Researcher: The target is an HMA domain-containing protein from Sphingobacteriaceae, possibly just one domain of it: MKSLKFWMAIATLPFISLSARAQFLKAEIQVSGLTCSMCQLATQKALKTIPFISDIKPDLNKNIYVVTFKKDQPVELDQIKSKIKGAGFSVSDLAVVFNFENQKIENNYHFKYGGNIYHFMNVPARTLDGQVKLSLLDKDFVPSAEFKKIAAQTTYPCYKSGYMGKERVYHVTI

The starting binder is a nanobody, numbered sequentially along its chain: DVQLQASGGGSVQAGGSLRLSCVASQNIDMLGGMGWYRQVPGSQRERVALIIGDLPIYAGSVEGRFTISRDNAKNSIYLQMNNLKPEDSAVYYCRANSYDFYWGQGTQVTVSS

Predicted complex (target, then binder):
């Protein structure tokens, strides 16, 4: 009597298809008024006091700071601006790298993340997946002349106030 | 990543015109925003023009004299510079709102009085 039990223990190698988690990864910050090494040091020290920043690398040739965010801490972009202003300088350009998970966007889309709203301005409809650089357009994240120009041409009250009700709204483009 | 190549600089007398070009390695309608920057030796780089979608934005020092434009079919942006002044002499760079600074070396503009 043949009863051949075929034990095919197919070692299923786990096919790990990891989707990267939606999160902020890093920022690129251009700071006005950095004319000396002491000014650059003061700015770097101010940024180091921010609890969600894990690393700061100045790039003197590009006149920017590259900051890496801590995993699992909320990112509050206003703290970056406030610390730089407190050190006596100003932000002239801020971009953040965000990892998206298959996120559909369109012009005027309001992306809720981490207790804040990110309003996409002047973007085409598309799906964002993976690392995407977002440029901030808000007051004190761009030169004041640029803010005034955008504010004069937008109809969004939240652009001028920075709020929708009690929620902070940042304005971004890709 | 986007790679950018700026060109079109040169020498011109005050009141003259130049047109700068910047060619992107990718379709620029995917980049959201693009800009022109300039730098005088010993100074910080400053943004002189930005185009976000169809919205051009200029620094006050160049408004009315410079015009940024985009040609998506050629993956290019342009900076038309009219009524040039000696103060406009600088190295001009283009940049995308993409992942990196572009990798171009810039283009020199020299305006003699």
């Amino acid at each position: 009597m043949k009863s051949l039990k075929f034990w095919m223990a197919i070692a299923t190698l786990p096919f790990i298809s990891l989707s990267a988690r939606a999160q902020f990864l890093k920022a690129e910050i251009q700071v006005s008024g950095l004319t000396c090494s002491m000014c650059q040091l003061a700015t770097q020290k101010a940024l180091k006091t921010i609890p969600f920043i894990s690393d700061i690398k100045p790039d003197l040739n590009k006149n920017i700071y590259v900051v890496t965010f801590k995993k699992d801490q909320p990112v509050e972009l206003d703290q970056i601006k406030s610390k730089i202003k407190g050190a006596g300088f100003s932000v002239s350009d801020l971009a953040v790298v965000f990892n998206f998970e298959n996120q559909k966007i369109e012009n005027n889309y309001h992306f809720k993340y981490g207790g804040n709203i990110y309003h996409f301005m002047n973007v085409p409809a598309r799906t964002l997946d993976g690392q995407v650089k977002l440029s901030l357009l808000d007051k004190d994240f761009v030169p004041s002349a640029e803010f005034k120009k955008i504010a004069a041409q937008t109809t969004y009250p939240c652009y001028k106030s920075g709020y929708m009700g009690k929620e902070r709204v940042y304005h971004v483009t890709i | 990543d986007v790679q950018l190549q700026a060109s079109g600089g040169g020498s011109v007398q005050a009141g003259g015109s130049l047109r700068l070009s910047c060619v992107a390695s990718q379709n620029i309608d995917m980049l959201g925003g693009m800009g022109w920057y300039r730098q005088v030796p010993g100074s910080q780089r400053e943004r002189v023009a930005l185009i976000i979608g169809d919205l051009p934005i200029y620094a006050g020092s160049v408004e009315g004299r410079f015009t940024i434009s985009r040609d998506n079919a050629k993956n290019s942006i342009y900076l038309q510079m009219n009524n040039l002044k000696p103060e406009d002499s600088a190295v001009y760079y283009c940049r995308a709102n993409s992942y990196d600074f572009y990798w171009g070396q810039g283009t020199q503009v020299t305006v003699s009085s």

How does it sit?

Modeller: Every structure and binding outcome here comes from computation, not experiment. The binder's CDR1 pairs backbones with the target's terminal Ile174, CDR2 lies against the helix carrying Glu146 to Gln153, and CDR3 meets the strand holding Lys133. Framework Arg47 forms salt bridges with target Asp93 and Glu146.

Researcher: In CDR3, Arg95 forms salt bridges with target Glu28 and Asp93, and Asn97 hydrogen-bonds to target Ser135. Does histidine in place of Arg95, with phenylalanine in place of Asn97, weaken the interaction?

Modeller: Yes, the predicted interaction weakens greatly, and no reliable pose emerges. Histidine is shorter and mostly neutral, and phenylalanine's side chain cannot hydrogen-bond, so either could be responsible.

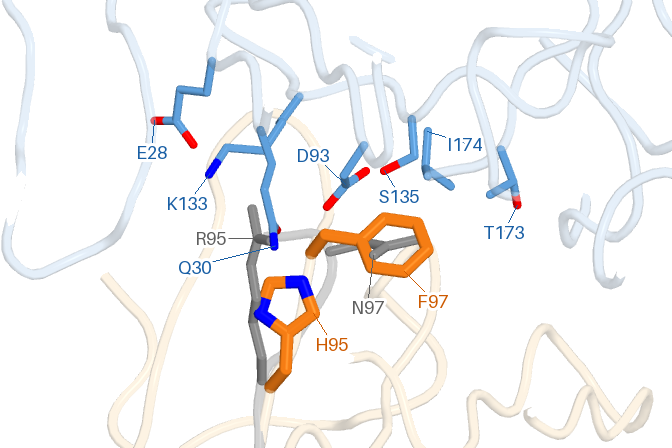
His95 and Phe97 overlaid on the parent's pose near target Glu28, Asp93 and Ser135, with old side chains gray, new ones orange and target residues blue. Here and below, any dashes link polar atoms that lie close in one sampled model; the text counts only contacts that most of the models share.

Researcher: Binder Leu31 and Leu50 graze target Ile174 and Glu146 respectively, and Tyr99's backbone bonds to target Lys133. Is the binder improved by isoleucine in place of Leu31, phenylalanine in place of Leu50, and aspartates in place of Asn97 and Tyr99?

Modeller: It appears not; predicted binding is far worse, with no dependable pose. Two new negative charges may suit this part of CDR3 poorly, but four mutations obscure the cause.

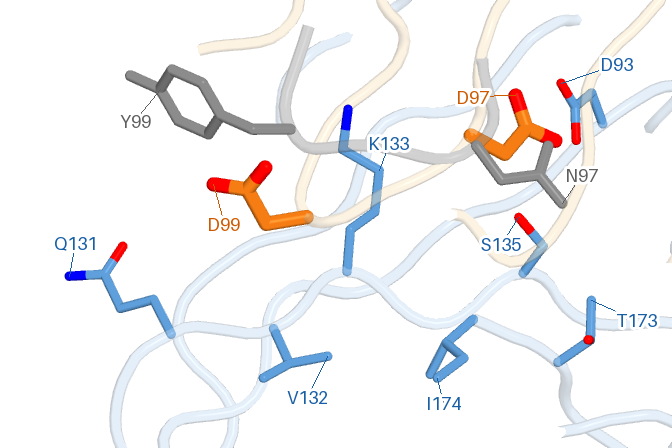
Asp97 and Asp99 overlaid on the parent's pose near target Asp93, Lys133 and Ser135.

Researcher: At two of those sites, would methionine in place of Leu31 and leucine in place of Tyr99 cost the binder its grip?

Modeller: No, its predicted grip stays about the same. Met31 still only brushes target Ile174, while Leu99 trades the backbone bond for packing on target Val97 and Gln131. Gains and losses elsewhere seem to cancel.

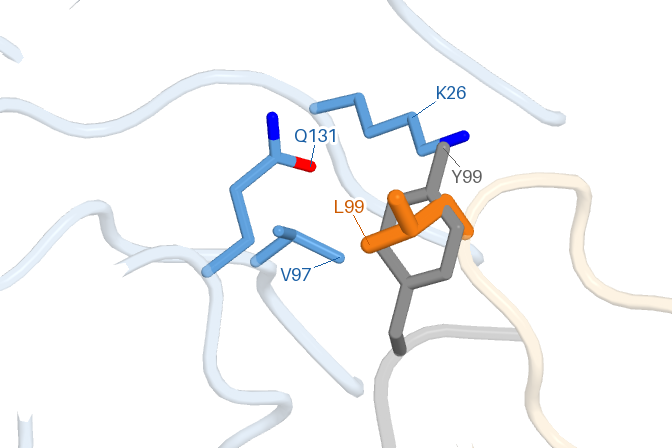
Leu99 near target Val97 and Gln131, with the parent overlaid on the new pose.

Researcher: Binder Ser98 skims target Lys133, beside Tyr99's backbone bond. Does it bind better with aspartate in place of Ser98 and asparagine in place of Tyr99?

Modeller: No, the prediction is much worse, and the pose is uncertain. Two small polar side chains might unsettle this loop, though no contacts are available to explain it.

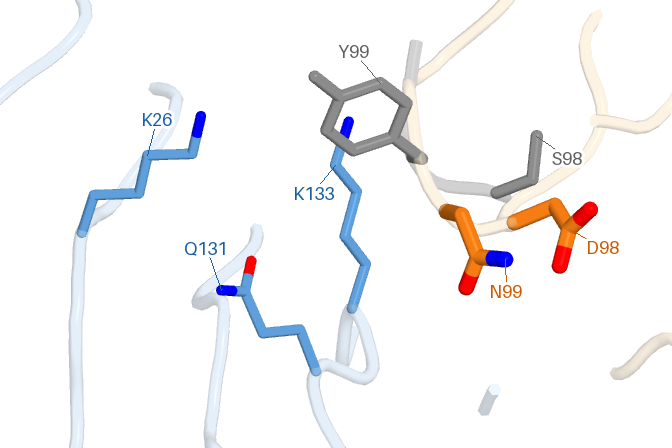
Asp98 and Asn99 near target Gln131 and Lys133.

Researcher: Ile57 in CDR2 rests on target Glu146, Lys149 and Ile150, and Phe101 in CDR3 on target Lys62 and Ile64. How does a variant fare with valine in place of Ile57 and tryptophan in place of Phe101?

Modeller: It is predicted to fare far better and becomes the parent. Val57 keeps target Glu146 and Ile150, while Trp101 lies on a different patch, target Ala95 and Lys133. Binder Leu55 and Asn97 gain packing too, suggesting a broader resettling that neither mutation can claim alone.

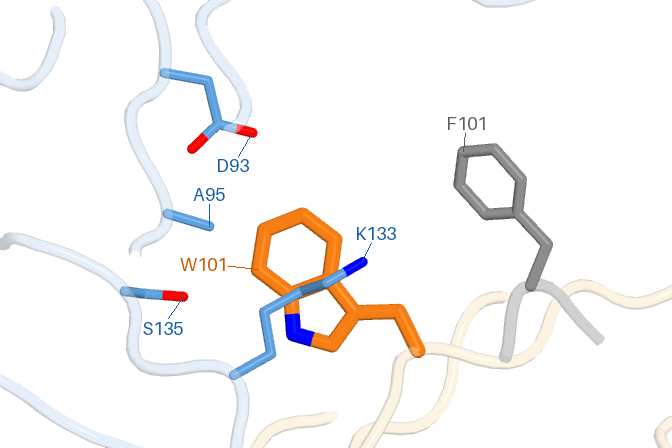
Trp101 near target Ala95 and Lys133, with the previous parent overlaid on the new pose.

Researcher: Binder Tyr99 now bonds to the backbones of target Thr127, Asp129 and Lys133 and packs on Leu128 and Val132. Does glycine in place of Tyr99, with phenylalanine in place of Trp101 on that new patch, weaken the interaction?

Modeller: No, the modelled interaction tightens, and both mutations carry forward. Gly99 keeps the backbone bond to target Lys133, Asn97 adds another, and Phe101 stays on the new patch. Glycine's flexibility may help the loop lie along the strand.

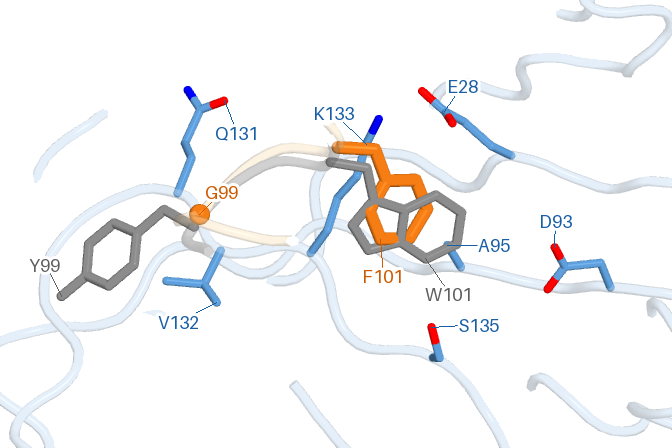
Gly99 and Phe101 near target Ala95, Val132 and Lys133.

Researcher: Binder Asp100 forms a salt bridge with target Lys133, which Phe101 leans on. Do tyrosine in place of Asp100 and leucine in place of Phe101 improve the binder?

Modeller: It appears not; computed binding worsens sharply and no convincing pose remains. The lysine would lose both a countercharge and a ring to lie against, which may explain it.

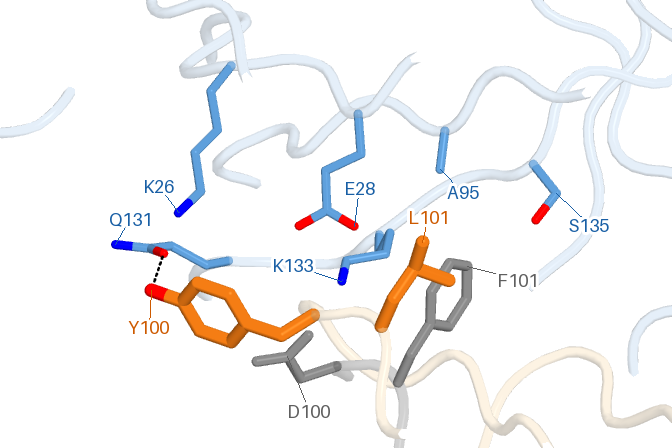
Tyr100 and Leu101 near target Ala95 and Lys133.

Researcher: Leu55 in CDR2 contacts target Ile150 and Gln153, and Gly99 pairs with target Lys133. Would phenylalanine in place of Leu55 and proline in place of Gly99 loosen the grip?

Modeller: Yes, the predicted grip loosens greatly. Pro99 retains the backbone bond, but Phe55 leaves target Ile150 for Asn122, and binder Ile52 loses several contacts. The ring may displace CDR2, though proline's rigidity could contribute.

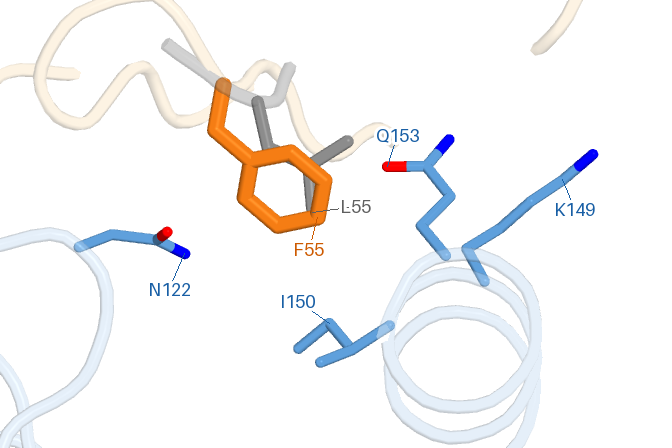
Phe55 near target Asn122, Ile150 and Gln153.

Researcher: Ile52 in CDR2 nestles among target Asn122, Leu137, Ile150 and Thr173. Is binding better with valine in place of Ile52 and tyrosine in place of the backbone-paired Gly99?

Modeller: No, it is predicted to be far worse, without a trustworthy pose. Earlier parents carry Tyr99, so valine may be too short for this pocket, but the pair leaves that unproven.

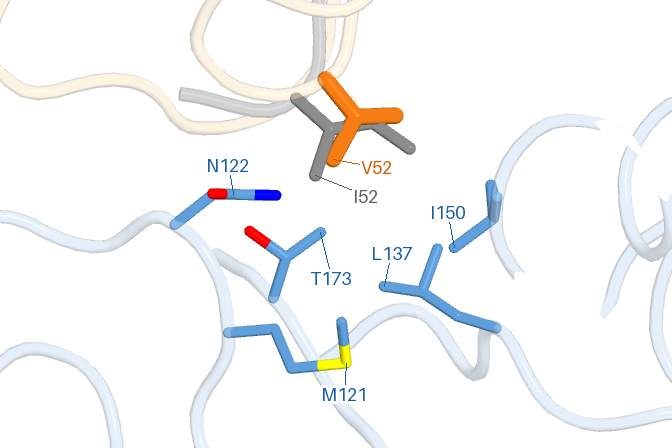
Val52 near target Asn122, Leu137, Ile150 and Thr173.

Researcher: Binder Tyr58 grazes target Ala145 and Glu146, and Asp100 holds its salt bridge. How do leucine in place of Tyr58 and proline in place of Asp100 fare?

Modeller: Far worse, in the prediction. Leu58 only brushes target Lys149. Pro100 loses the salt bridge, and binder Asn97 and Gly99 lose their bonds to target Lys133's backbone, suggesting that proline distorts the loop.

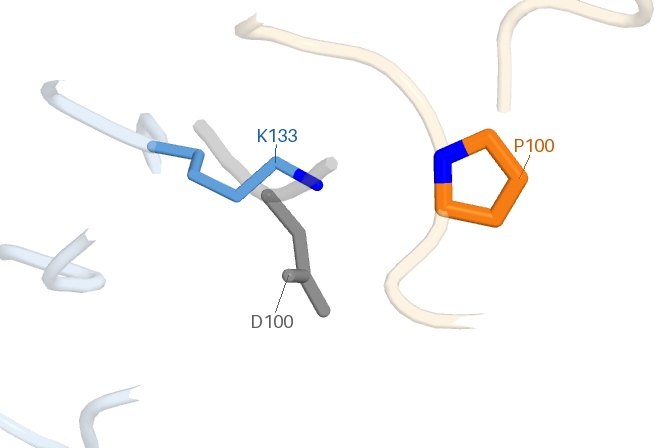
Pro100 near target Lys133, with the parent overlaid on the new pose.

Researcher: Met30 in CDR1 bonds through its backbone to target Arg126. Does arginine in place of Met30, with leucine in place of the pocket-filling Ile52, weaken the interaction?

Modeller: No, the predicted interaction is essentially unaffected, so the parent stays. Arg30 keeps the bond, which needs no particular side chain. Leu52 touches only target Asn122 and Leu137, but its isoleucine-like bulk may suffice.

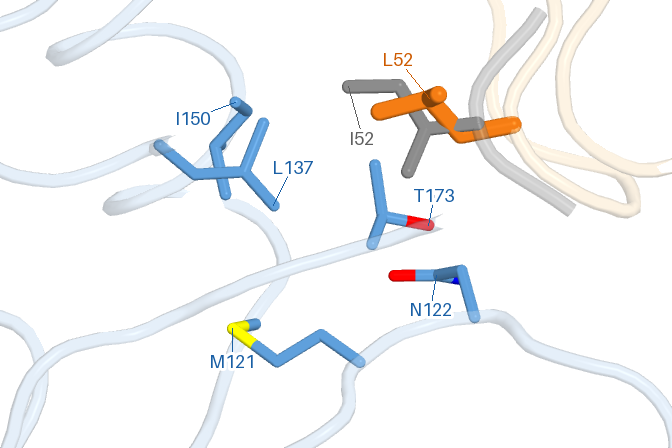
Leu52 near target Asn122, Leu137, Ile150 and Thr173.

Researcher: Binder Met30 and Gly33 make backbone bonds to target Arg126 and Ile174 respectively, Tyr58 skims the helix, and Ser98 has no steady contact. Is the binder improved by glycine in place of Met30, threonine in place of Gly33, glutamine in place of Tyr58 and aspartate in place of Ser98?

Modeller: It appears so; predicted binding improves, and this becomes the parent. Thr33 keeps the backbone pairing, adds a hydrogen bond to target Ile174, and packs on it and Thr173. Asp98 forms a salt bridge with target Arg126. Gly30 keeps its bond and Gln58 remains peripheral, so threonine and aspartate are the likeliest contributors, though neither is isolated.

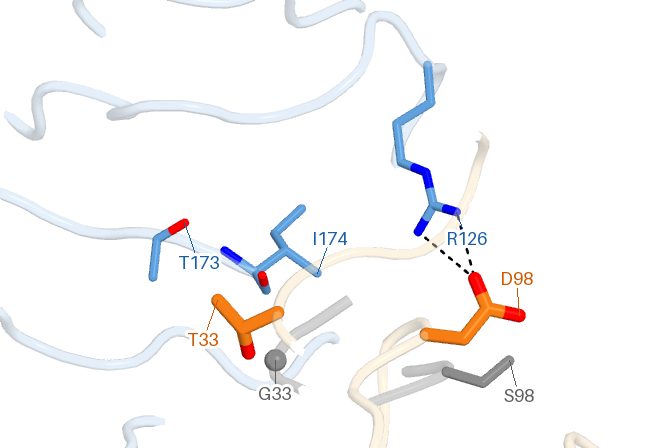
Thr33 and Asp98 near target Arg126, Thr173 and Ile174.

Researcher: Binder Leu55 still rests on target Ile150 and Gln153, and Ala59 brushes target Glu146. Would phenylalanine in place of Leu55 and leucine in place of Ala59 lose grip?

Modeller: Yes, the modelled grip loosens. Phe55 again swaps target Ile150 for Asn122, Leu59 finds no lasting contact, and Thr33 loses its added bond. The repeated shift suggests that a ring fits position 55 poorly.

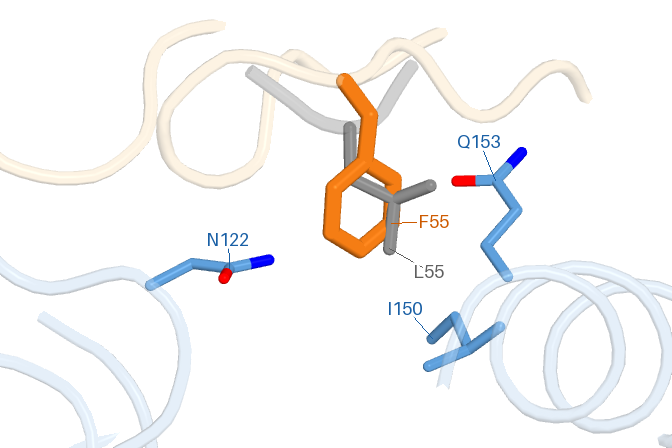
Phe55 near target Asn122, Ile150 and Gln153.

Researcher: Binder Gly30 bonds to target Arg126, and Val57 packs on target Glu146, Lys149 and Ile150. Does it bind better with methionine in place of Gly30 and tryptophan in place of Val57?

Modeller: No, much worse by prediction. Met30 keeps the bond, but Trp57 misses target Ile150 and Thr33 loses its packing. Tryptophan is probably too bulky to sit close against the helix.

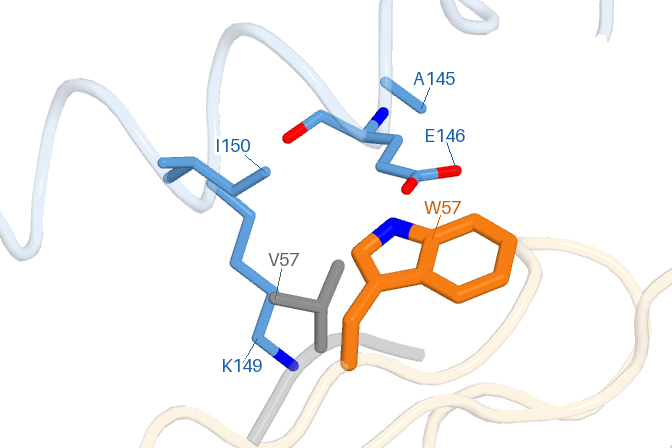
Trp57 near target Glu146, Lys149 and Ile150.

Researcher: Binder Gly32 grazes target Ile174, Thr33 holds it, and Leu55 and Gln58 face the helix. How does a variant fare with isoleucine in place of Gly32, arginine in place of Thr33, threonine in place of Leu55 and tryptophan in place of Gln58?

Modeller: It is predicted to fare far worse. Ile32 packs on target Asn122 to Pro124, and Arg33 reaches target Glu146 but abandons Ile174. Thr55 and Trp58 scarcely reach the helix. The new salt bridge apparently cannot repay the lost backbone bonds and packing.

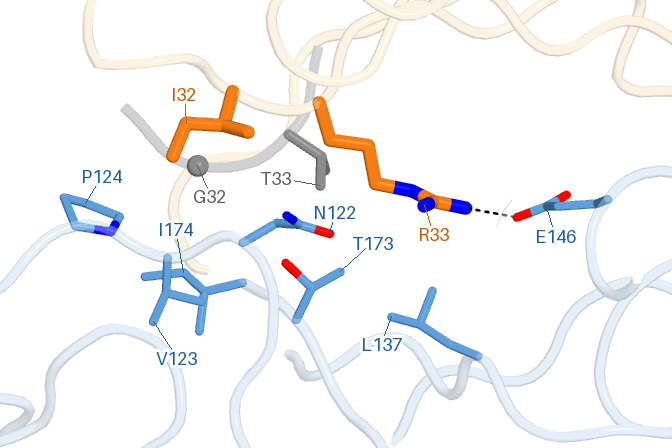
Ile32 and Arg33 near target Asn122, Pro124, Glu146 and Ile174.

Researcher: At those same CDR1 sites by target Ile174, do aspartate in place of Gly32 and valine in place of Thr33 weaken the interaction?

Modeller: Yes, the computed interaction weakens greatly. Asp32 makes only glancing contacts, and Val33 packs on target Thr173 but loses both bonds to Ile174. Valine lacks threonine's hydroxyl, and a side chain at 32 may crowd the backbone pairing.

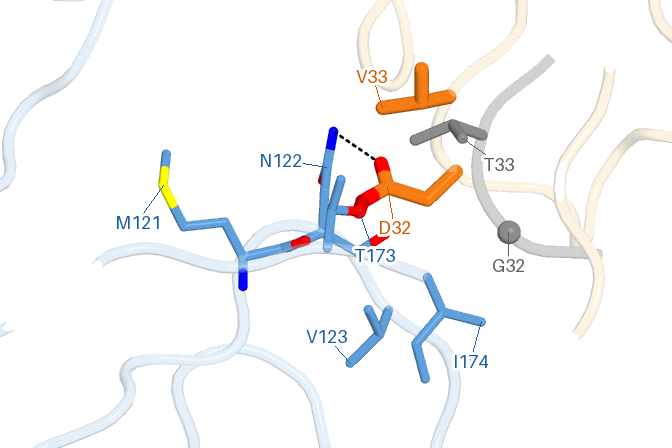
Asp32 and Val33 near target Asn122, Thr173 and Ile174.

Researcher: Which design is best overall?

Modeller: The one carrying Gly30, Thr33, Val57, Gln58, Asp98 and Gly99. Its interface is confidently modelled, and it is predicted to bind far better than the start.

Its sequence is: DVQLQASGGGSVQAGGSLRLSCVASQNIDGLGTMGWYRQVPGSQRERVALIIGDLPVQAGSVEGRFTISRDNAKNSIYLQMNNLKPEDSAVYYCRANDGDFYWGQGTQVTVSS

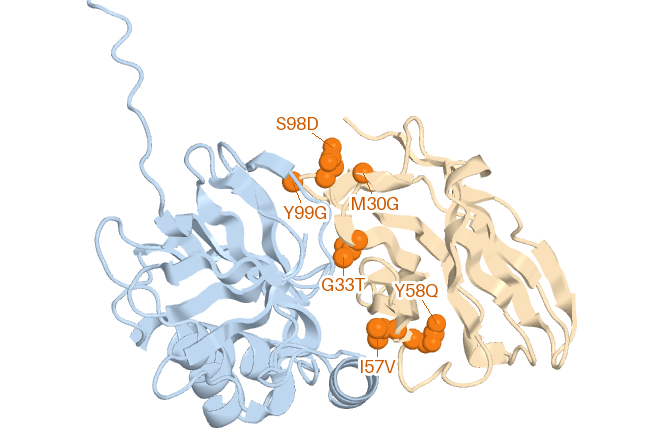
The final complex, with the target pale blue, the binder pale orange and side chains that differ from the start as orange spheres.

Researcher: What does this target want from a binder?

Modeller: The predictions favor close backbone pairing supported by modest side chains, although every mutation comes with others. In CDR1, that means Gly32 and Thr33 at the target's terminal Ile174. In CDR2, it means aliphatic residues around target Ile150: isoleucine or leucine at 52, leucine at 55 and valine at 57.

In CDR3, they favor Asn97 and Gly99 bonding to target Lys133's backbone, aspartates at 98 and 100 for target Arg126 and Lys133, and an aromatic ring at 101. Binder Arg47 supplies the countercharge for target Asp93 and Glu146, and Arg95 is safest kept. They disfavor aromatic bulk at 55 or 57, proline at 99 or 100, and replacements at 32 and 33 that give up the pairing with target Ile174.